Scientist: The target is DNA topoisomerase IV subunit A from Flavobacterium, possibly just one domain: MLKYLVTFFLIASSIAFSQDLDCTDFRTGEFRYTDPNLSGIIVIRTEKLQIERYEETGEEVHLYIDWISECEYTLTYKKIINPSTKRLKKNMTGKEMPVKILKIEGNVMTYFTKFEGMELTGDLQKILDN

The starting nanobody, numbered sequentially along its chain, is: QVQLVESGGGSVQAGGSLRLSCAASGNFRSLNMFGWFRQGPGKEREGVASIYTKRGRTYYTDSVKGRFTISQDNAKNTIYLQMNSLKPEDTAMYFCAGGTFSSPLILAPEMYDYWGRGTQVTVSS

Co-folded model of the target and the binder:
């Protein structure tokens, strides 16, 4: 037996970037749903609020946003302002919608949520200042 | 302005099928969402199936997936709910609803502006 020096060079370059999502760029800003059925909505996200404005009517949905982790947050309905009827839709106030970001591709996040027995997936595209 | 009239309810044995119809009249072309909702005895109204009018994308509550199908016939201004493999738990008053604005919460009754009077579905064991 003449071979006593086997150099195990483990090329363990798990380079890089773990598969963890980096959701930092999506925590605030302006967004639109990519679904053409929702194209008239602009989503404005601050540190504490998400505002969804319906551009044709000026109706606004105001929600509290609370981040549970880097890529998970809860939306809690604060109020719905409908200028056409001049009445608030108070029956939504306090309802919670947990959201998980499943995937990020460029400026688009894919989300998953459950609300009142309904499972939803969708995409939000961040509007970039150019 | 928009009227919605349901029909096709009735009594059926478990495992049977029913097809509900919702005839829309008035300014219904302004609607961006249609939905079927149900209310069982002592329960709150819940979403069953909904459709966006523009692209026809459909949504279902988990308990009806694979059994119920919502569809839209634009030529007849009618929304259908095909209900197959019916269970006693499906017994409820079923309502057609229309929403003026598109919403990501398409199965939430709070997002709908126009409502029919409902049609009773009773499923016996």
């Amino acid at each position: 037996m003449l071979k006593y020096l086997v150099t195990f060079f483990l090329i363990a370059s798990s380079i890089a970037f773990s598969q963890d999502l980096d959701c930092t760029d999506f925590r605030t800003g302006e967004f639109r749903y990519t679904d053409p059925n929702l194209s008239g909505i602009i989503v404005i996200r601050t540190e504490k609020l998400q505002i969804e404005r319906y551009e044709e009517t000026g109706e606004e949905v105001h929600l509290y946003i609370d981040w549970i982790s880097e890529c998970e947050y809860t939306l809690t309905y604060k109020k719905i302002i409908n200028p056409s009827t001049k009445r608030l839709k108070k029956n939504m106030t306090g309802k919670e919608m947990p959201v998980k970001i499943l995937k990020i591709e460029g400026n688009v996040m894919t989300y998953f949520t459950k609300f009142e027995g309904m499972e939803l997936t969708g995409d939000l595209q961040k509007i970039l200042d150019n | 302005q928009v009227q919605l009239v349901e029909s096709g309810g009735g009594s059926v044995q478990a495992g049977g099928s029913l097809r509900l119809s919702c005839a829309a009249s008035g300014n219904f072309r302004s609607l961006n969402m249609f939905g079927w909702f149900r209310q069982g005895p002592g329960k709150e109204r819940e979403g069953v199936a909904s459709i966006y009018t523009k692209r026809g994308r459909t949504y279902y509550t988990d308990s009806v997936k694979g059994r119920f199908t919502i569809s839209q016939d634009n030529a007849k201004n009618t929304i259908y709910l095909q209900m197959n493999s019916l269970k006693p738990e499906d017994t409820a008053m079923y309502f057609c609803a229309g929403g003026t604005f598109s919403s990501p919460l398409i199965l939430a009754p709070e997002m709908y502006d126009y409502w029919g009077r409902g049609t009773q579905v009773t499923v016996s064991s």

Colleague: The complexes are models and the binding outcomes are predictions, with nothing measured.

Scientist: The first mutation is I to V at binder position 106, in CDR3, where isoleucine grazes target M118. Does this design retain less affinity than the start?

Colleague: Yes, it is predicted to retain less. No reliable pose emerges, and so faint a contact hardly explains the loss.

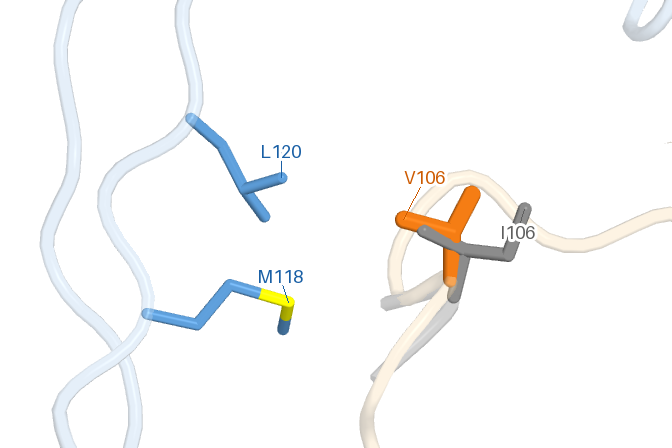
I to V at position 106 near target M118 and L120, with the old side chain gray, the new one orange and target residues blue. These views use one predicted model apiece and draw its polar contacts as dashes; the text counts only contacts that most of the models share.

Scientist: In the starting CDR2, Y52 rests on target N37 and L38, and R55 on target P36 and N37. Weaker or stronger with Y to G at position 52 and R to F at position 55?

Colleague: Weaker, by prediction, with an uncertain pose. Removing the tyrosine ring may cost packing, though either mutation could be responsible.

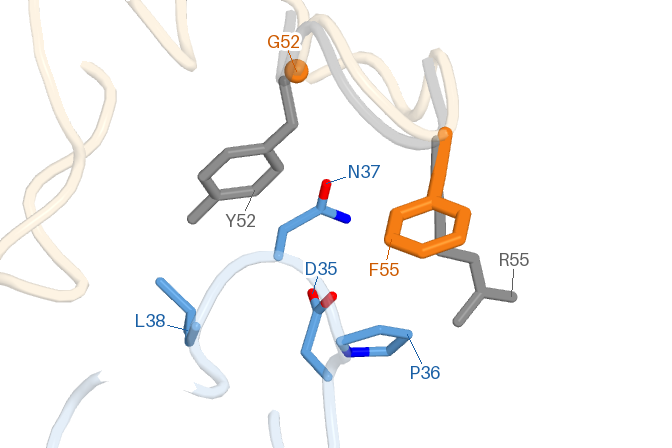
Y to G at position 52 and R to F at position 55, overlaid on the earlier pose near target P36, N37 and L38.

Scientist: Binder F101 meets target Y54, T57 and E59, and binder L107 meets target M118. Binder E110 touches target M92 and forms a salt bridge with K95, close to the like-charged E116. What do you expect from F to Y at position 101, L to G at position 107 and E to Y at position 110?

Colleague: I expect weaker binding. The placement is unclear, but losing both leucine packing and a salt bridge could contribute.

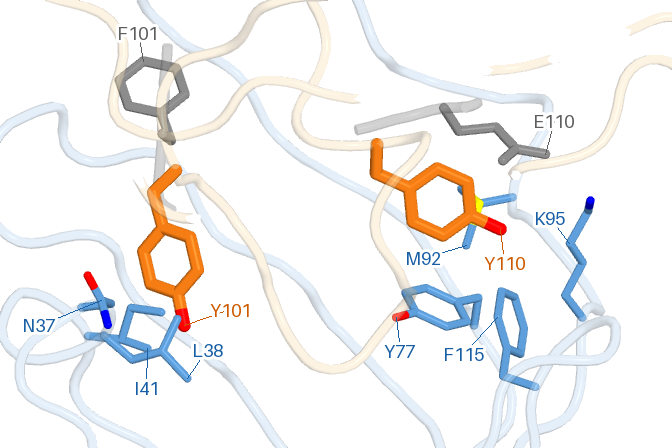
F to Y at position 101 and E to Y at position 110, overlaid on the earlier pose with target L38, M92 and K95.

Scientist: Binder S103 only brushes target L38 and Y54. Which way does affinity move with S to M at position 103, plus F to S at position 101 and L to V at position 107?

Colleague: Sharply downward in the prediction, without a dependable pose. Shrinking two packing residues may hurt, or methionine may crowd its neighbors.

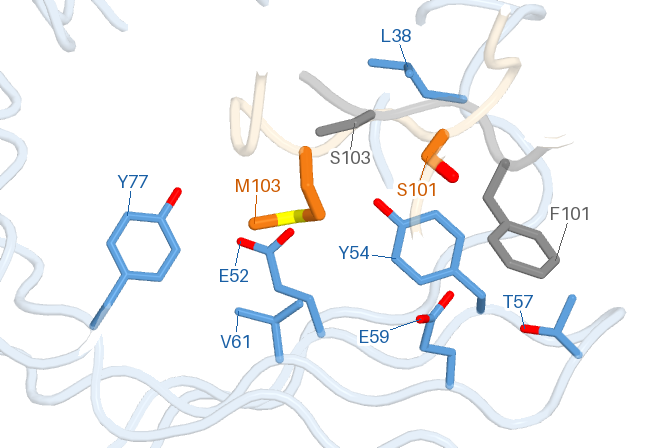
F to S at position 101 and S to M at position 103, with target L38, Y54 and E59.

Scientist: Binder R57 forms a salt bridge with target D35. What's the likely effect of R to K at position 57?

Colleague: No real change is predicted. Lysine keeps the bridge, suggesting that either positive side chain serves. The start remains the best design so far.

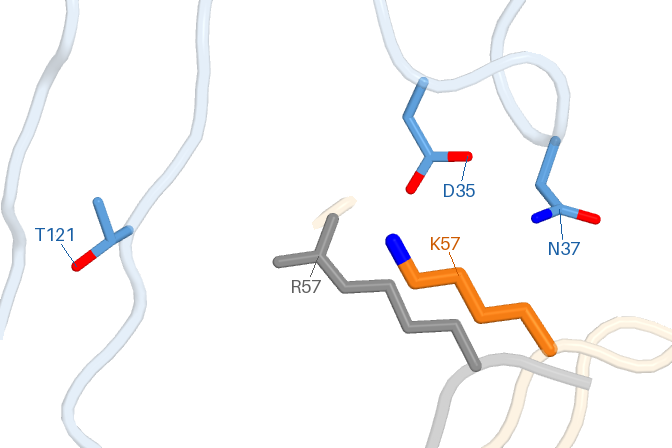
R to K at position 57, beside target D35 and N37.

Scientist: Back at binder I106, on the edge of target M118: tighter or looser after I to L at position 106?

Colleague: Looser, as modeled, with no trustworthy pose. Both close substitutes fare worse, so isoleucine's particular shape may support the loop.

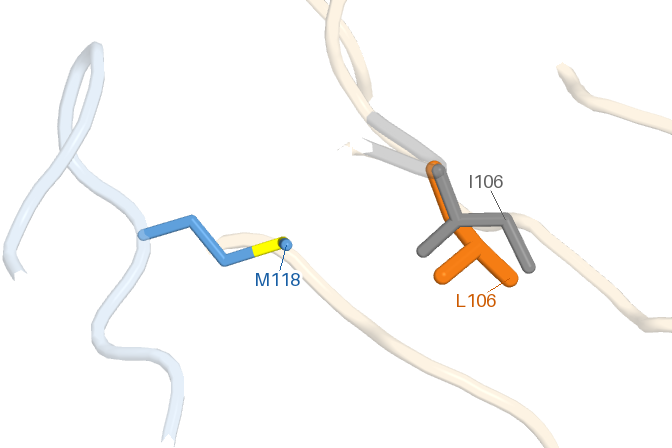
I to L at position 106, beside target M118.

Scientist: Binder S102 hydrogen-bonds to the backbone of target N37 and, through its own backbone, to target Y54. With S to R at position 102, R to K at position 55 and E to Y at position 110, is less affinity retained?

Colleague: No, predicted affinity is about the same, so these are not kept. R102 preserves both bonds and adds one to the backbone of target S39. The binder loses its salt bridge to target K95 and packing against P36, T57 and F115. Gains may offset losses, and that bridge seems dispensable here.

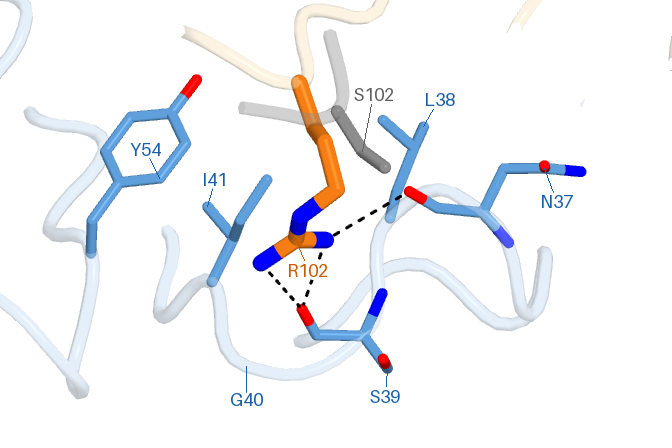
S to R at position 102, with target N37, S39 and Y54.

Scientist: Binder L105 nestles among target Y77, M97, F115 and M118, while binder M111 skims target Y77 and M92. Weaker or stronger with L to D at position 105 and M to L at position 111?

Colleague: Predicted binding is weaker and the pose unresolved. Burying a negative charge in that hydrophobic patch is a plausible cause, though it isn't tested alone.

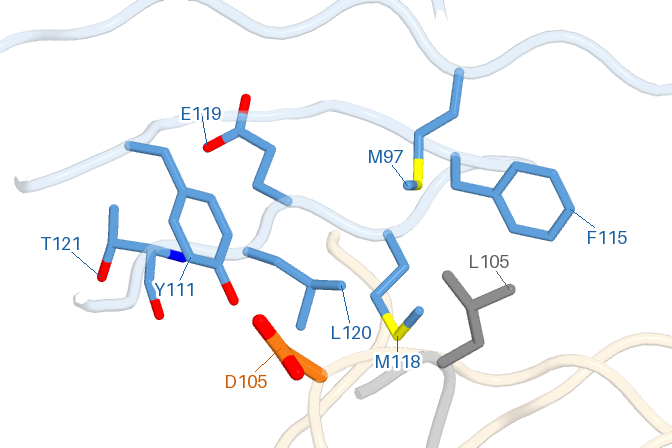
L to D at position 105, overlaid on the earlier pose near target M97, F115 and M118.

Scientist: Binder P104 lies against target Y33 and L38. What would P to K at position 104 do, together with L to M at position 105?

Colleague: It is expected to weaken binding greatly. Without a credible pose, I can only suggest that lysine loosens the loop or brings charge against nonpolar surface.

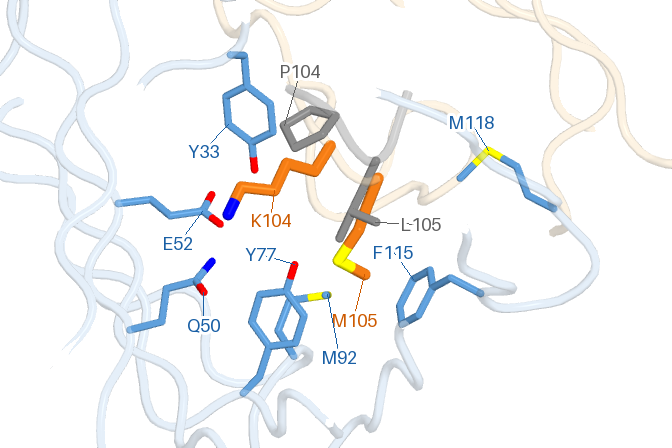
P to K at position 104 and L to M at position 105, overlaid on the earlier pose near target Y33, E52 and F115.

Scientist: Which direction does affinity take with S to G at position 102, where serine bonds to target N37 and Y54?

Colleague: Downward, the prediction says. The new contacts are uncertain, but glycine may make CDR3 too flexible.

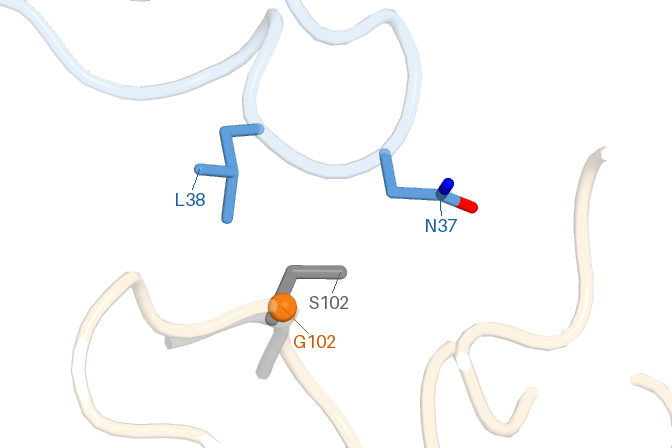
S to G at position 102, near target N37 and L38.

Scientist: What's the likely effect of F to L at position 101, replacing the ring against target Y54, T57 and E59?

Colleague: A large predicted gain, making this the best design so far. Leucine still packs against target Y54 and E59, but leaves T57. The pose shifts, binder framework residue E44 gains a salt bridge to target K95, and binder L105 leaves target F115. The smaller hydrophobic side chain may let the nanobody settle more favorably.

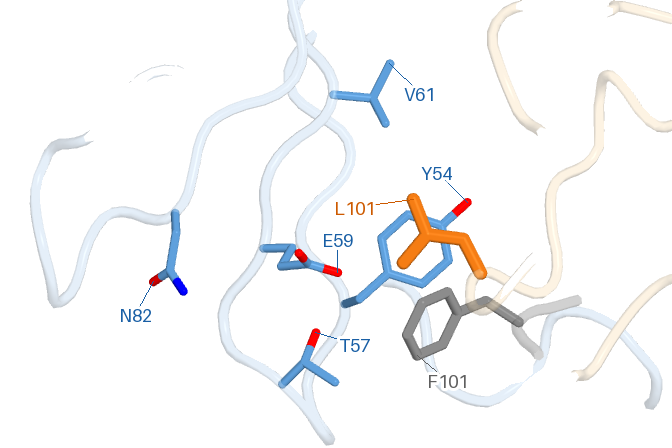
F to L at position 101, with target Y54, T57 and E59.

Scientist: From that design, with leucine against target Y54 and E59, tighter or looser after L to Q at position 101?

Colleague: Looser in the model, so leucine stays. Glutamine still touches target Y54 and hydrogen-bonds to T57, E59 and S84. Binder L105 regains target F115, but binder E44 loses its bridge. The added bonds may not repay the cost of stripping water from polar groups.

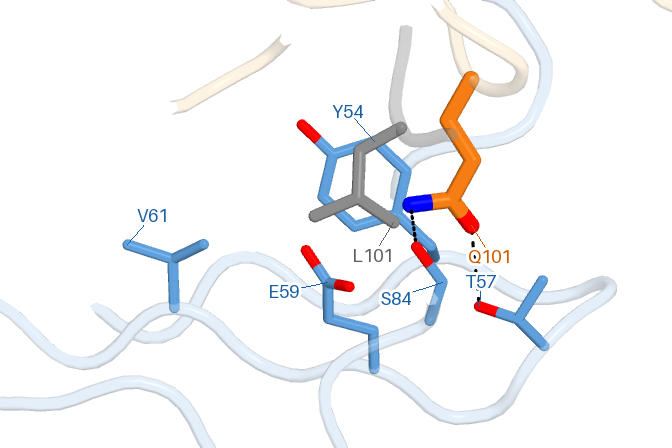
L to Q at position 101, with target Y54, T57, E59 and S84.

Scientist: Binder R55 contacts target P36 and N37, binder G56 has no steady partner, and binder P104 contacts target Y33 and L38. Is less affinity retained with R to H at position 55, G to P at position 56 and P to Y at position 104?

Colleague: No, it is predicted to hold more, and all three carry forward. H55 keeps the packing and adds a backbone hydrogen bond to target N37, while P56 makes no lasting contact. Y104 packs against target Y33, E52 and M97 and hydrogen-bonds to E52. As the pose shifts, binder L105 recovers target F115, while binder E44, Y59 and T61 lose target K95, L120 and G117, respectively. Tyrosine's ring and hydroxyl seem suited to this mixed surface, but no mutation earns sole credit.

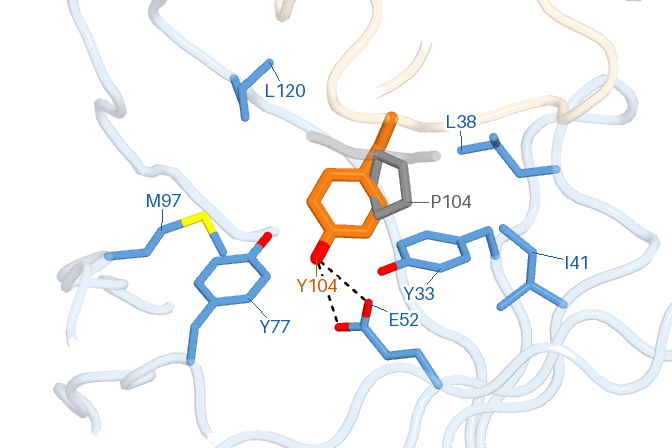
P to Y at position 104, with target Y33, E52 and M97.

Scientist: Now binder Y52 rests on target N37 and L38, S102 bonds to target N37's backbone, and L105 touches target F115. Weaker or stronger with Y to Q at position 52, S to V at position 102 and L to F at position 105?

Colleague: Far weaker, as computed. Q52 hydrogen-bonds to target N37, V102 meets target L38 and Y54, and F105 reaches target L63, M97 and F115. Despite added packing elsewhere, the shifted pose separates binder Y104 from target E52 and breaks binder E110's bridge to target K95. Extra bulk in CDR3 may displace these polar pairs.

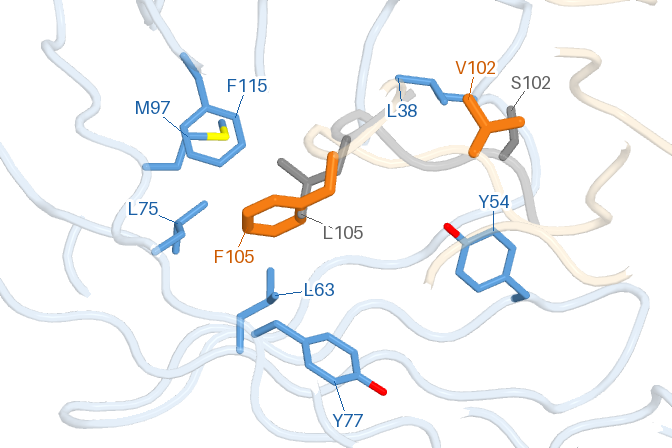
S to V at position 102 and L to F at position 105, with the old binder overlaid on the new pose near target L38, L63 and F115.

Scientist: In the best design so far, binder A108 has no stable target contact. What do you expect from A to I at position 108?

Colleague: Essentially no change in predicted binding, so alanine stays. Isoleucine reaches target E116 and M118, binder L101 regains target E59, and binder E110 is no longer close to target E116. The contacts don't explain why this brings no benefit.

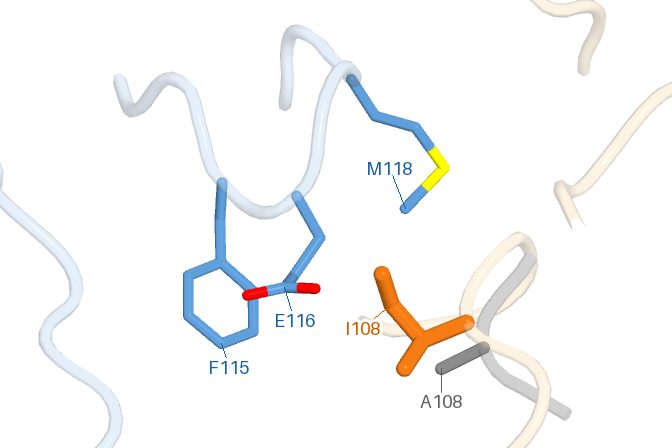
A to I at position 108, with target F115, E116 and M118.

Scientist: Binder S102 bonds to target N37's backbone, and binder M111 just grazes target R87. Which way does affinity move with S to A at position 102 and M to K at position 111?

Colleague: Upward, by prediction, and both are kept. A102 gives up the bond to target N37 for a backbone hydrogen bond to target Y54. K111 only brushes target V61, Y77, R87 and M92. Alanine may steady the loop better than glycine does, but the two mutations' contributions can't be separated.

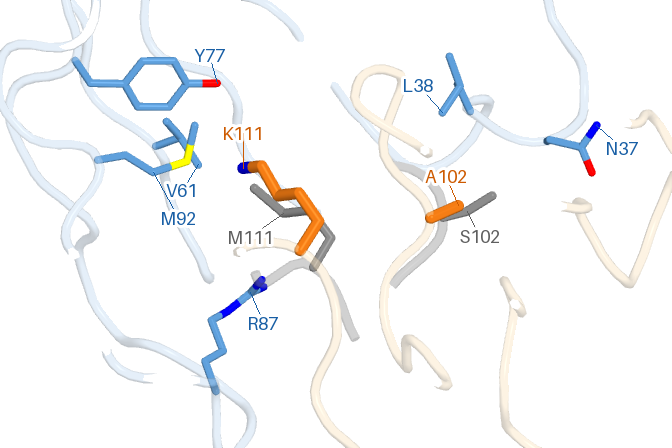
S to A at position 102 and M to K at position 111, with target N37, Y77, R87 and M92.

Scientist: Which design is best overall?

Colleague: The one carrying H55, P56, L101, A102, Y104 and K111, predicted to bind far better than the start, with a confidently modeled interface: QVQLVESGGGSVQAGGSLRLSCAASGNFRSLNMFGWFRQGPGKEREGVASIYTKHPRTYYTDSVKGRFTISQDNAKNTIYLQMNSLKPEDTAMYFCAGGTLASYLILAPEKYDYWGRGTQVTVSS

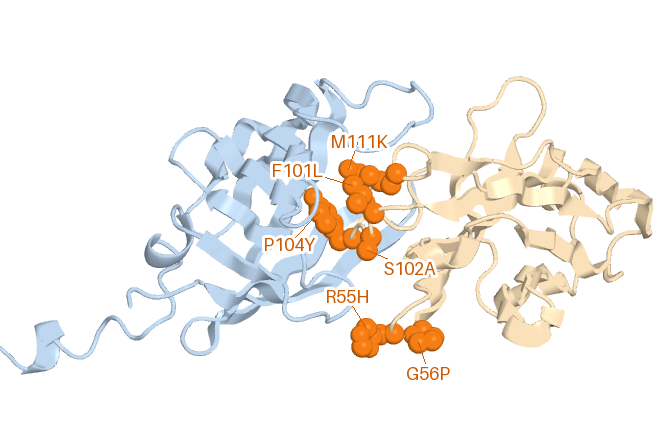
The final complex, with the target pale blue, the binder pale orange and side chains that differ from the start as orange spheres.

Scientist: What does this target want from a binder?

Colleague: The predictions favor an interface led by CDR3. The clearest preference is at binder position 101, against target Y54 and E59, where leucine beats both phenylalanine and glutamine. Combined mutations suggest alanine at 102, tyrosine at 104 to reach target Y33, E52 and M97, and leucines at 105 and 107 to cover target Y77, F115 and M118.

In CDR2, the favored design sets Y52 and H55 against the target's P36 to L38 loop, with a positive residue at 57 facing target D35. Binder E110 pairs with target K95, though that appears negotiable.

The predictions discourage glycine at binder position 102, valine or leucine at 106 and, less certainly, charge at 104 or 105 and a bulky ring at 105. Extra contacts alone don't guarantee better predicted binding.